The starting design was a 70-residue helical minibinder modelled against MraZ, a transcriptional regulator from Anaerolineae.

Target sequence: MFFGQFDHNLDDKGRLTIPSQYRDLLADVAYITQGFDDNLMVIQGDEFDSLYHKIRSMKITDSHARDLARMLFGNAVKLEMDKAGRVLISPFLREAAHLNSAVKLIGLGPYFEIWSAENWSIKAAIMNDAAERADRFNDLDLTF

Starting design: MSEAEKKLRQLKELFETVVPELLDKIEKYGNDDDGNSSLSGIYFLWYVIMLEFHISFFRREIKKVKKLMQ

In silico complex, binder last:
Amino acid sequence: MFFGQFDHNLDDKGRLTIPSQYRDLLADVAYITQGFDDNLMVIQGDEFDSLYHKIRSMKITDSHARDLARMLFGNAVKLEMDKAGRVLISPFLREAAHLNSAVKLIGLGPYFEIWSAENWSIKAAIMNDAAERADRFNDLDLTF
Amino acid sequence: MSEAEKKLRQLKELFETVVPELLDKIEKYGNDDDGNSSLSGIYFLWYVIMLEFHISFFRREIKKVKKLMQ
């Protein structure tokens, strides 16, 4: 499974070196597409096929299901890893996720996400602040 | 620590990270009253599907843990 977090950089051609821990998981067919949090999603082919069939099983008159299919599958590109373990991220996908140089890879089980390091820093700060607020409210549950 | 124990620990961490955020997103886009209902409907559908997708993943990984314990 894709697990853990990794700090990486894109090179000047937009290539990302895949962590060695992830390379065997991507040895077969894999896809990269636009995510829903200004990020990218990299997913194994069989898991992506599973998502495809789930969305296709919805009624053809469901405009949300059709638009979701356009966003997810219309922007999907087959992942092509070179001998050095690098993948080229297209200019479109780099722009969609605001990727420049520093990136963060986040393993989420059946797939991983690619974030700009800046956007991940903002996301991580929001998650930490929410956790601290929850703990503070529990500690401030004053008895009267 | 056994291979089964390591996998369970990883699955627990992943579950605790992913599921609460997906539920928060589902609530956010399920209660959207701002009049942008078409886009909110797409995001709501996406996060519901992603929740189901992760549940299926956890079920498959738990089966692997059971085999490691045999």

The binder's second helix made most of the contact. Its Ile42, Leu45, Trp46 and Ile49 covered a largely hydrophobic target surface including Phe36, Ile55, Met58, Leu68, Met71 and Leu72, while its Phe53 and Phe57 lay against the target loop around Pro110. The first helix rested on the target's Met1, Phe3 and Leu108. Salt bridges joined the binder's Glu21, Lys25, Glu52 and Arg60 to the target's Lys123, Asp37, Lys54 and Glu47, respectively.

All structures and binding changes here were computed, and none was measured. Each variant was built on and compared with the template, the best design up to that point.

With Trp46Phe and Phe53Leu, both in the second helix, predicted affinity rose. Phe46 kept the target's Phe36, Leu68 and Leu72 but lost its Met41. Leu53 gave up the target's Ile43 while staying against its Glu47, Leu51, Pro110 and Tyr111. Smaller hydrophobic side chains may have let the helix seat more comfortably, though neither mutation was tested alone. This variant became the template.

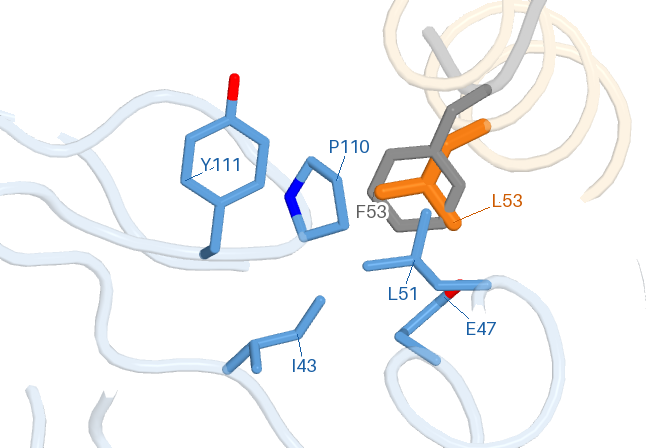
Phe53Leu beside the target's Ile43, Glu47, Leu51, Pro110 and Tyr111, with the old side chain gray, the new one orange and target residues blue. The close-ups each come from a single predicted structure, whose polar contacts are dashed; some don't hold up in repeat predictions, and the text doesn't count them.

The modelled effect of Glu13Phe, Gly41Lys and Glu52Ser on binding was favorable. Phe13, in the first helix, offered the target's Phe3 an aromatic neighbor, and Lys41 lay against the target's His64, which glycine had only grazed. Ser52 traded a salt bridge to the target's Lys54 for a hydrogen bond, and the binder's Ser56 formed another. Any of these could have helped, and all three mutations entered the template.

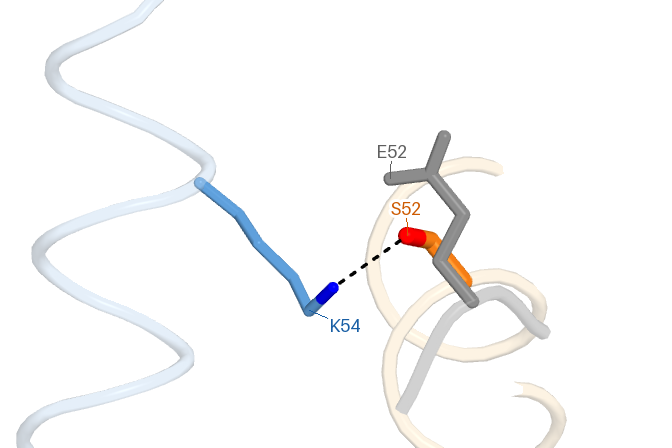
Glu52Ser next to the target's Lys54.

Phe46Glu, Ser52Ala and Arg60Gln were expected to weaken binding sharply. Glu46 retained the target's Phe36 but lost its Leu68 and Leu72, plausibly because a carboxylate is costly to bury among leucines. Ala52 could not hydrogen-bond to the target's Lys54, and Gln60 lost the salt bridge to its Glu47, so polar losses may have contributed too. The template was kept.

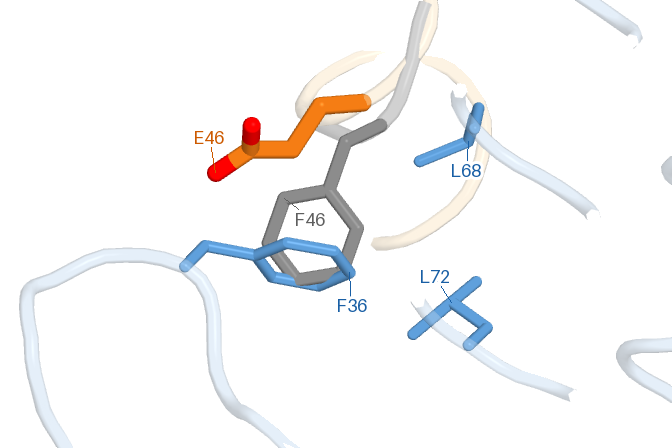
Phe46Glu with the target's Phe36, Leu68 and Leu72.

Against the template, Leu51Ala with Ser56Asp was predicted to be about equivalent. Binder position 51 had no lasting target contact with either side chain. Asp56 turned the hydrogen bond to the target's Lys54 into a salt bridge, perhaps a fair exchange where water competes for both. Neither mutation was adopted.

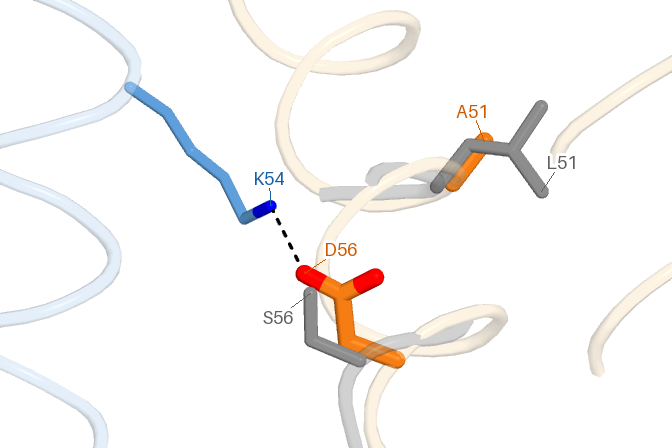
Ser56Asp and Leu51Ala, with the target's Lys54.

Carrying Gln10Arg, Ser38Asp and Tyr43Lys, the modelled binder bound about as readily as before. Arg10 lay on the target's Met1 and Phe3 as glutamine had, and Lys43 took over tyrosine's contact with the target's Phe36, suggesting that an aliphatic stem sufficed at both sites. Asp38 added a hydrogen bond to the target's His64 without evident benefit. The template stood.

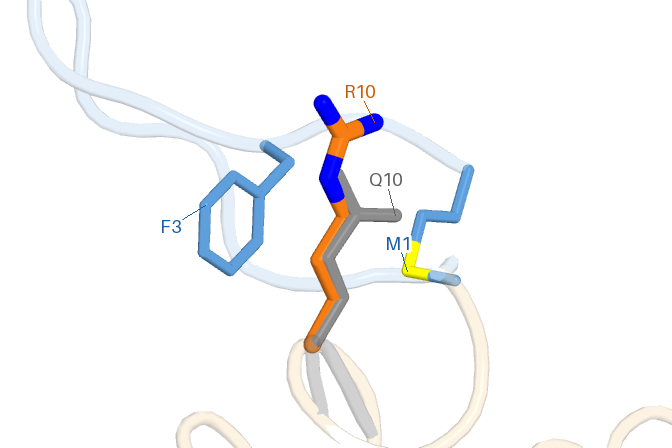
Gln10Arg against the target's Met1 and Phe3.

Leu14Phe, Ile49Asp and Ser52Glu lowered predicted affinity greatly. Asp49 lost the target's Leu51, Ile55 and Met58, keeping only its Lys54, and a charge on this hydrophobic patch seemed the likeliest cause. Phe14 added the target's Met1 and Gly109 to its contacts, although its bulk may have displaced the first helix. Glu52 restored the original salt bridge. The variant was dropped.

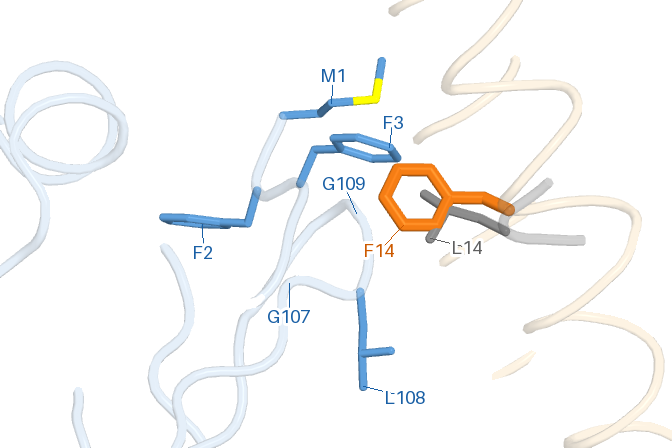
Leu14Phe among the target's Met1, Phe3, Leu108 and Gly109.

With Gln10Arg, Ser38Asp and Ile49Val, computed affinity stayed about where it was. Arg10 kept its position's contacts, and Asp38 again hydrogen-bonded to the target's His64. Val49 lost the target's Lys54 but held its Leu51, Ile55 and Met58, the reverse of aspartate, suggesting that the hydrophobic partners mattered more. The template was unchanged.

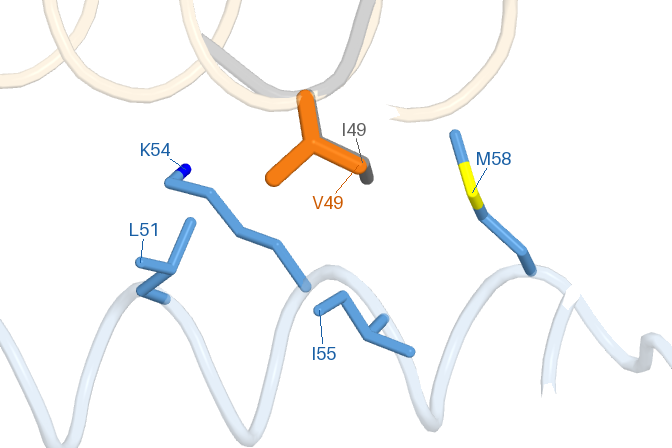
Ile49Val with the target's Leu51, Lys54, Ile55 and Met58.

The predicted effect of Leu14Ala, Lys41Arg and Tyr43Trp was strongly detrimental. Ala14 no longer reached the target's Phe3 and Leu108, which probably cost the first helix an anchor. Arg41 stayed on the target's His64, but Trp43 lost steady contact with its Phe36, so alanine could not take all the blame. None was retained.

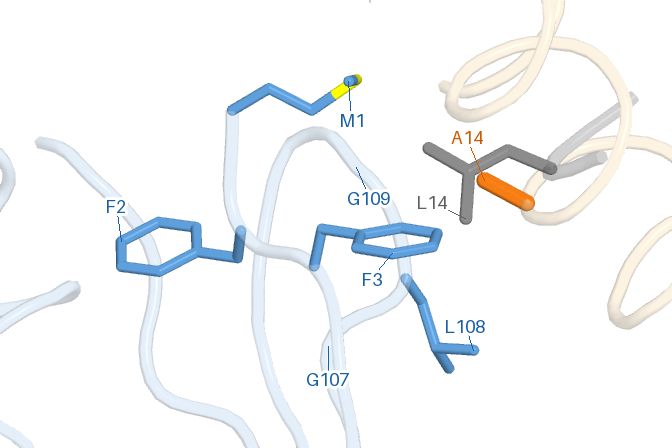
Leu14Ala near the target's Phe3 and Leu108.

Gln10Arg, Leu45Ile and Tyr47Trp were expected to leave binding much as it was. Arg10 sat as before, while Ile45 kept the target's Met58 and His64 and exchanged its Ala65 for its Leu68. Trp47 lost tyrosine's hydrogen bond to the target's Asp37 but lay against that residue and the neighboring Phe36, which may have compensated. The template remained.

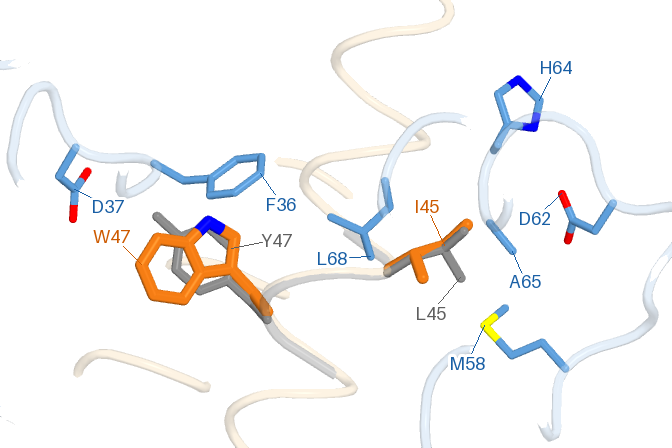
Leu45Ile and Tyr47Trp with the target's Phe36, Asp37, Met58, His64, Ala65 and Leu68.

Phe46Arg with Ser56Glu came out weaker than the template in the predictions. Arg46 reached the target's Phe36 and Leu68 but not its Leu72, and the binder's Ile42 and Tyr43 also lost contacts. Glu56 formed a salt bridge with the target's Lys54 and a hydrogen bond with its Ser50. Since an acid at binder position 56 had been tolerated, arginine among hydrophobic residues was the likelier problem. Both were discarded.

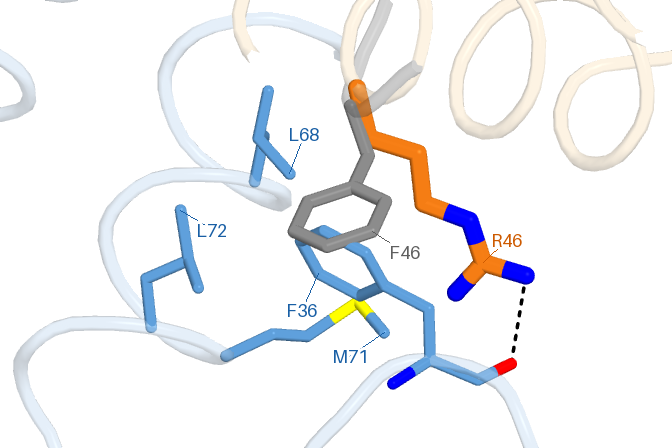
Phe46Arg beside the target's Phe36, Leu68, Met71 and Leu72.

Given Leu14Pro, Ser38Ala and Tyr43Gly, the binder was predicted to bind far less readily. Pro14 lost the target's Phe3 and scarcely reached its Leu108, and Gly43 only brushed its Phe36. Ala38 remained as marginal to the target's His64 as serine had been. Proline and glycine both tend to destabilize helices, which may have compounded the lost packing. The template was kept.

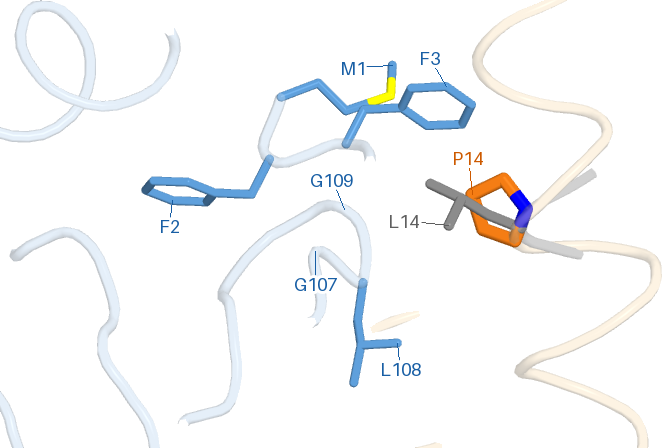
Leu14Pro near the target's Phe3 and Leu108.

Leu45Ile and Ile49Val kept modelled affinity essentially unchanged. Ile45 added the target's Leu68 to its contacts, while Val49 slipped off the target's Met58 but held its Leu51, Lys54 and Ile55. This stretch of the second helix apparently accepted modest changes of shape that preserved its hydrophobicity. Neither mutation was carried forward.

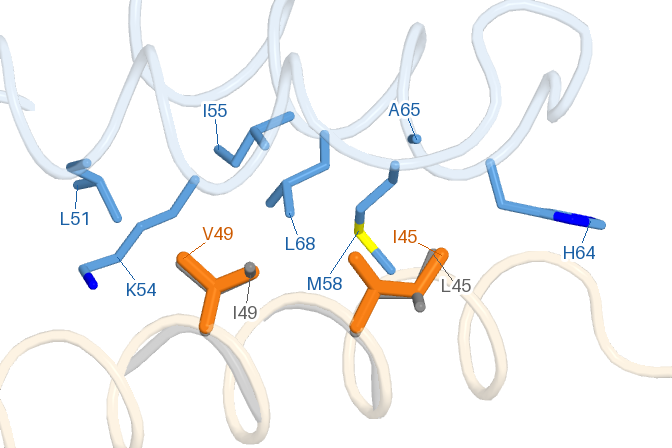
Leu45Ile and Ile49Val with the target's Leu51, Ile55, Met58, His64 and Leu68.

With Gln10Arg and Leu45Ile, predicted affinity held roughly steady. Arg10 again covered the target's Met1 and Phe3. Ile45 stayed on the target's His64 but moved from its Met58 and Ala65 to its Ile60 and Leu68, apparently trading one set of nonpolar neighbors for another as good. The template stood.

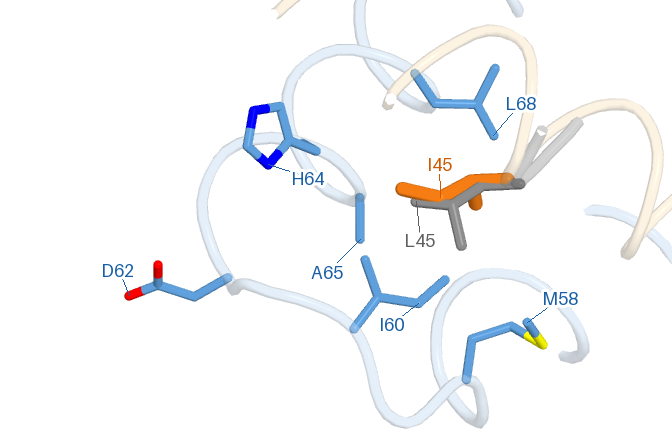
Leu45Ile among the target's Met58, Ile60, His64, Ala65 and Leu68.

The computed effect of Lys7Leu, Ile42Trp and Phe46Val was unfavorable. Leu7, in the first helix, nearly lost the target's Met1. Trp42 kept the target's His64 and Met71 but lost its Asp67 and Leu68, and Val46 reached only its Phe36. With one side chain perhaps too bulky and the other too short, neither covered the target's Leu68. The variant was set aside.

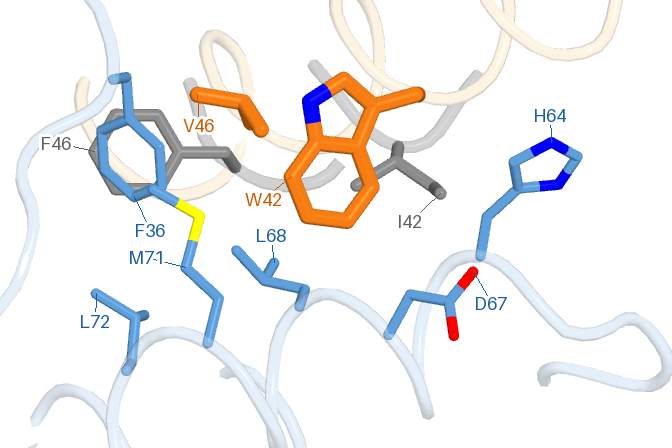
Ile42Trp and Phe46Val with the target's Phe36, His64, Leu68, Met71 and Leu72.

Lys41Phe, Ile42Leu and Phe57Asp were expected to weaken binding. Phe41 stayed on the target's His64, which Leu42 lost while keeping its other partners. Asp57 gave up the target's Met1 and Gly109 and brought a negative charge close to its Glu47. Repulsion and lost packing there offered the most plausible explanation, though the mutation was not isolated. The template remained.

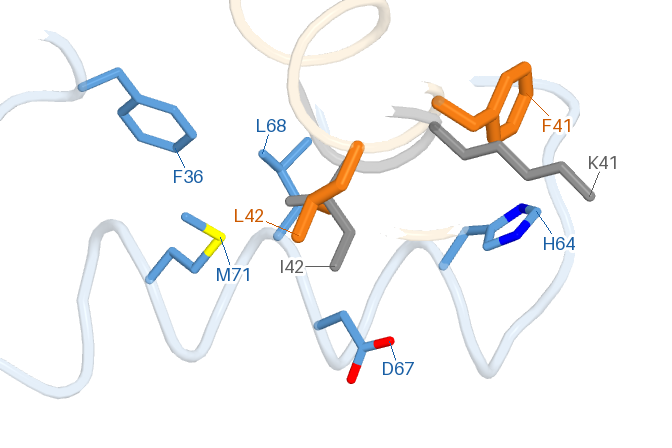
Ile42Leu and Lys41Phe beside the target's His64, Asp67, Leu68 and Met71.

Compared with the template, Gln10Arg with Tyr43Lys was about equal in predicted affinity. Arg10 preserved contact with the target's Met1 and Phe3, and Lys43 with its Phe36. The binder's His54 gained a hydrogen bond to the target's Tyr111, to no apparent advantage. Charge seemed acceptable at both mutated sites, presumably because the tips could reach water. Neither mutation was adopted.

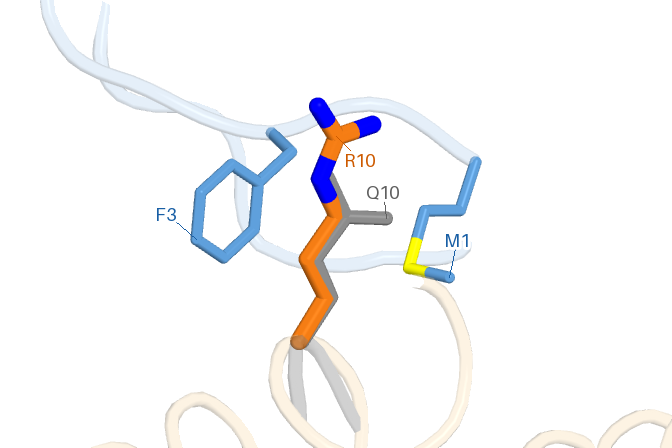
Gln10Arg alongside the target's Met1 and Phe3.

Bearing Ile49Val and Phe57Leu, the modelled binder bound less readily. Val49 kept all of isoleucine's partners, and Leu57 still touched the target's Met1, Gly109 and Pro110, so the contacts did not explain the decline. Because Val49 had been tolerated in other variants, suspicion fell on Leu57, which lacked a flat ring to lay against the target's glycine and proline. The template was kept.

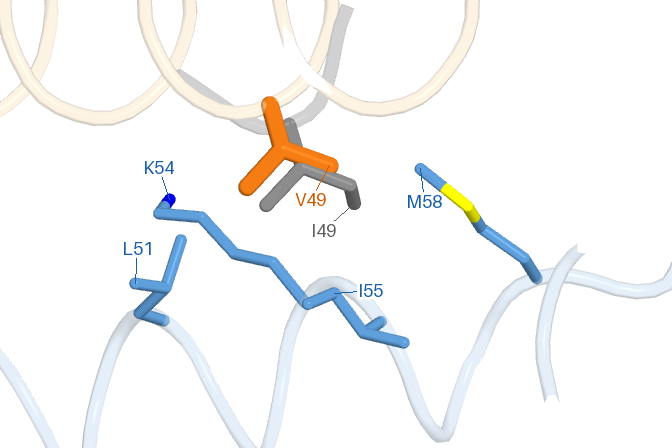
Ile49Val among the target's Leu51, Lys54, Ile55 and Met58.

Phe46Val and Arg60Ile reduced predicted affinity severely. The variant could not be placed reliably on the target, so its contacts were unknown. In the template, Phe46 had covered the target's Phe36, Leu68 and Leu72, and Arg60 had paired with its Glu47. Removing the ring and the charge together may have loosened the second helix at separate points. Both mutations were dropped.

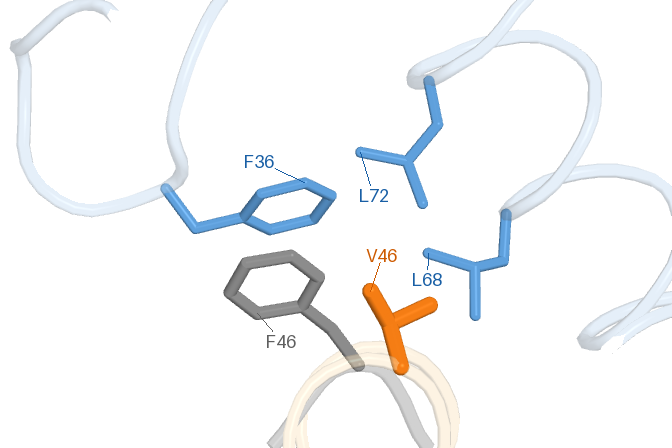
Phe46Val laid onto the template's pose, with the target's Phe36, Leu68 and Leu72.

With Gln10His and Tyr47Phe, expected affinity stayed about the same. His10 kept the target's Met1 and Phe3. Phe47, lacking a hydroxyl, lost the hydrogen bond to the target's Asp37 and settled against its Phe36, again suggesting that this bond was replaceable. The template did not change.

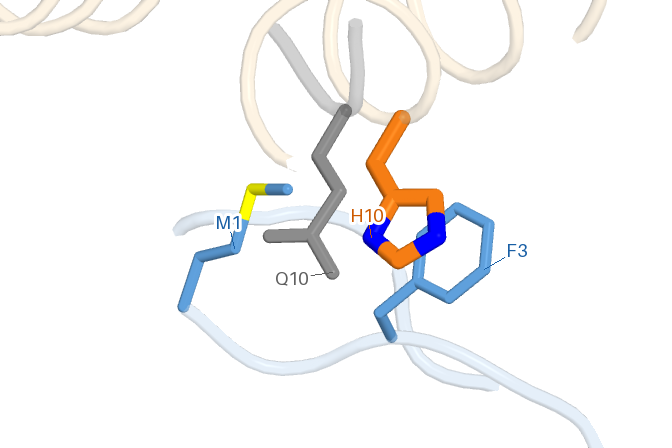
Gln10His against the target's Met1 and Phe3.

The best design overall was therefore the second variant, carrying Glu13Phe, Gly41Lys, Trp46Phe, Glu52Ser and Phe53Leu. It was predicted to bind better than the starting design, with a confidently modelled interface.

Final design: MSEAEKKLRQLKFLFETVVPELLDKIEKYGNDDDGNSSLSKIYFLFYVIMLSLHISFFRREIKKVKKLMQ

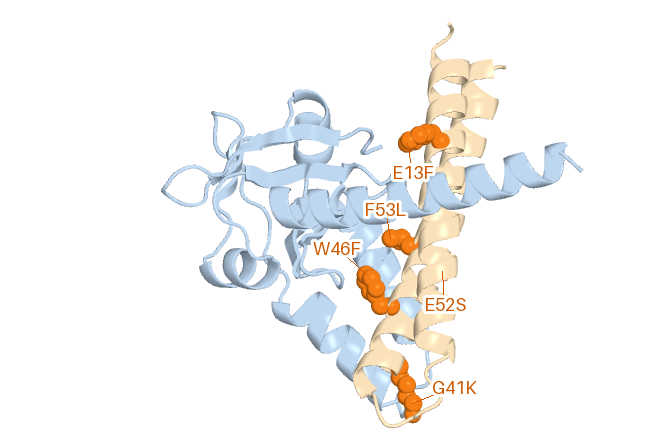
The whole final complex, with the target pale blue, the binder pale orange and side chains that differ from the start as orange spheres.

Although mutations always came in groups, leaving individual roles inferred, the predictions favored a continuous hydrophobic face on the binder's second helix. That meant Ile42 on the target's Leu68 and Met71, leucine or isoleucine at 45 near its His64, Phe46 on its Phe36, Leu68 and Leu72, and isoleucine or valine at 49 on its Leu51 and Ile55. Further along, the binder's Leu53 and Phe57 suited the loop around the target's Pro110. On the first helix, Leu14 was favored against the target's Phe3 and Leu108, as variants with phenylalanine, alanine or proline there all fared much worse.

Around this core, the predictions favored keeping the binder's Arg60 opposite the target's Glu47 and polar side chains at binder positions 52 and 56 near the target's Lys54. Binder positions 10, 38, 43, 47 and 51 each accepted some substitution, but extra polar bonds at the edges brought no clear gain. The changes to avoid in the binder were charges at 46, 49 or 57, a short side chain at 46, loss of the ring at 57, and helix-breaking residues along the binding face.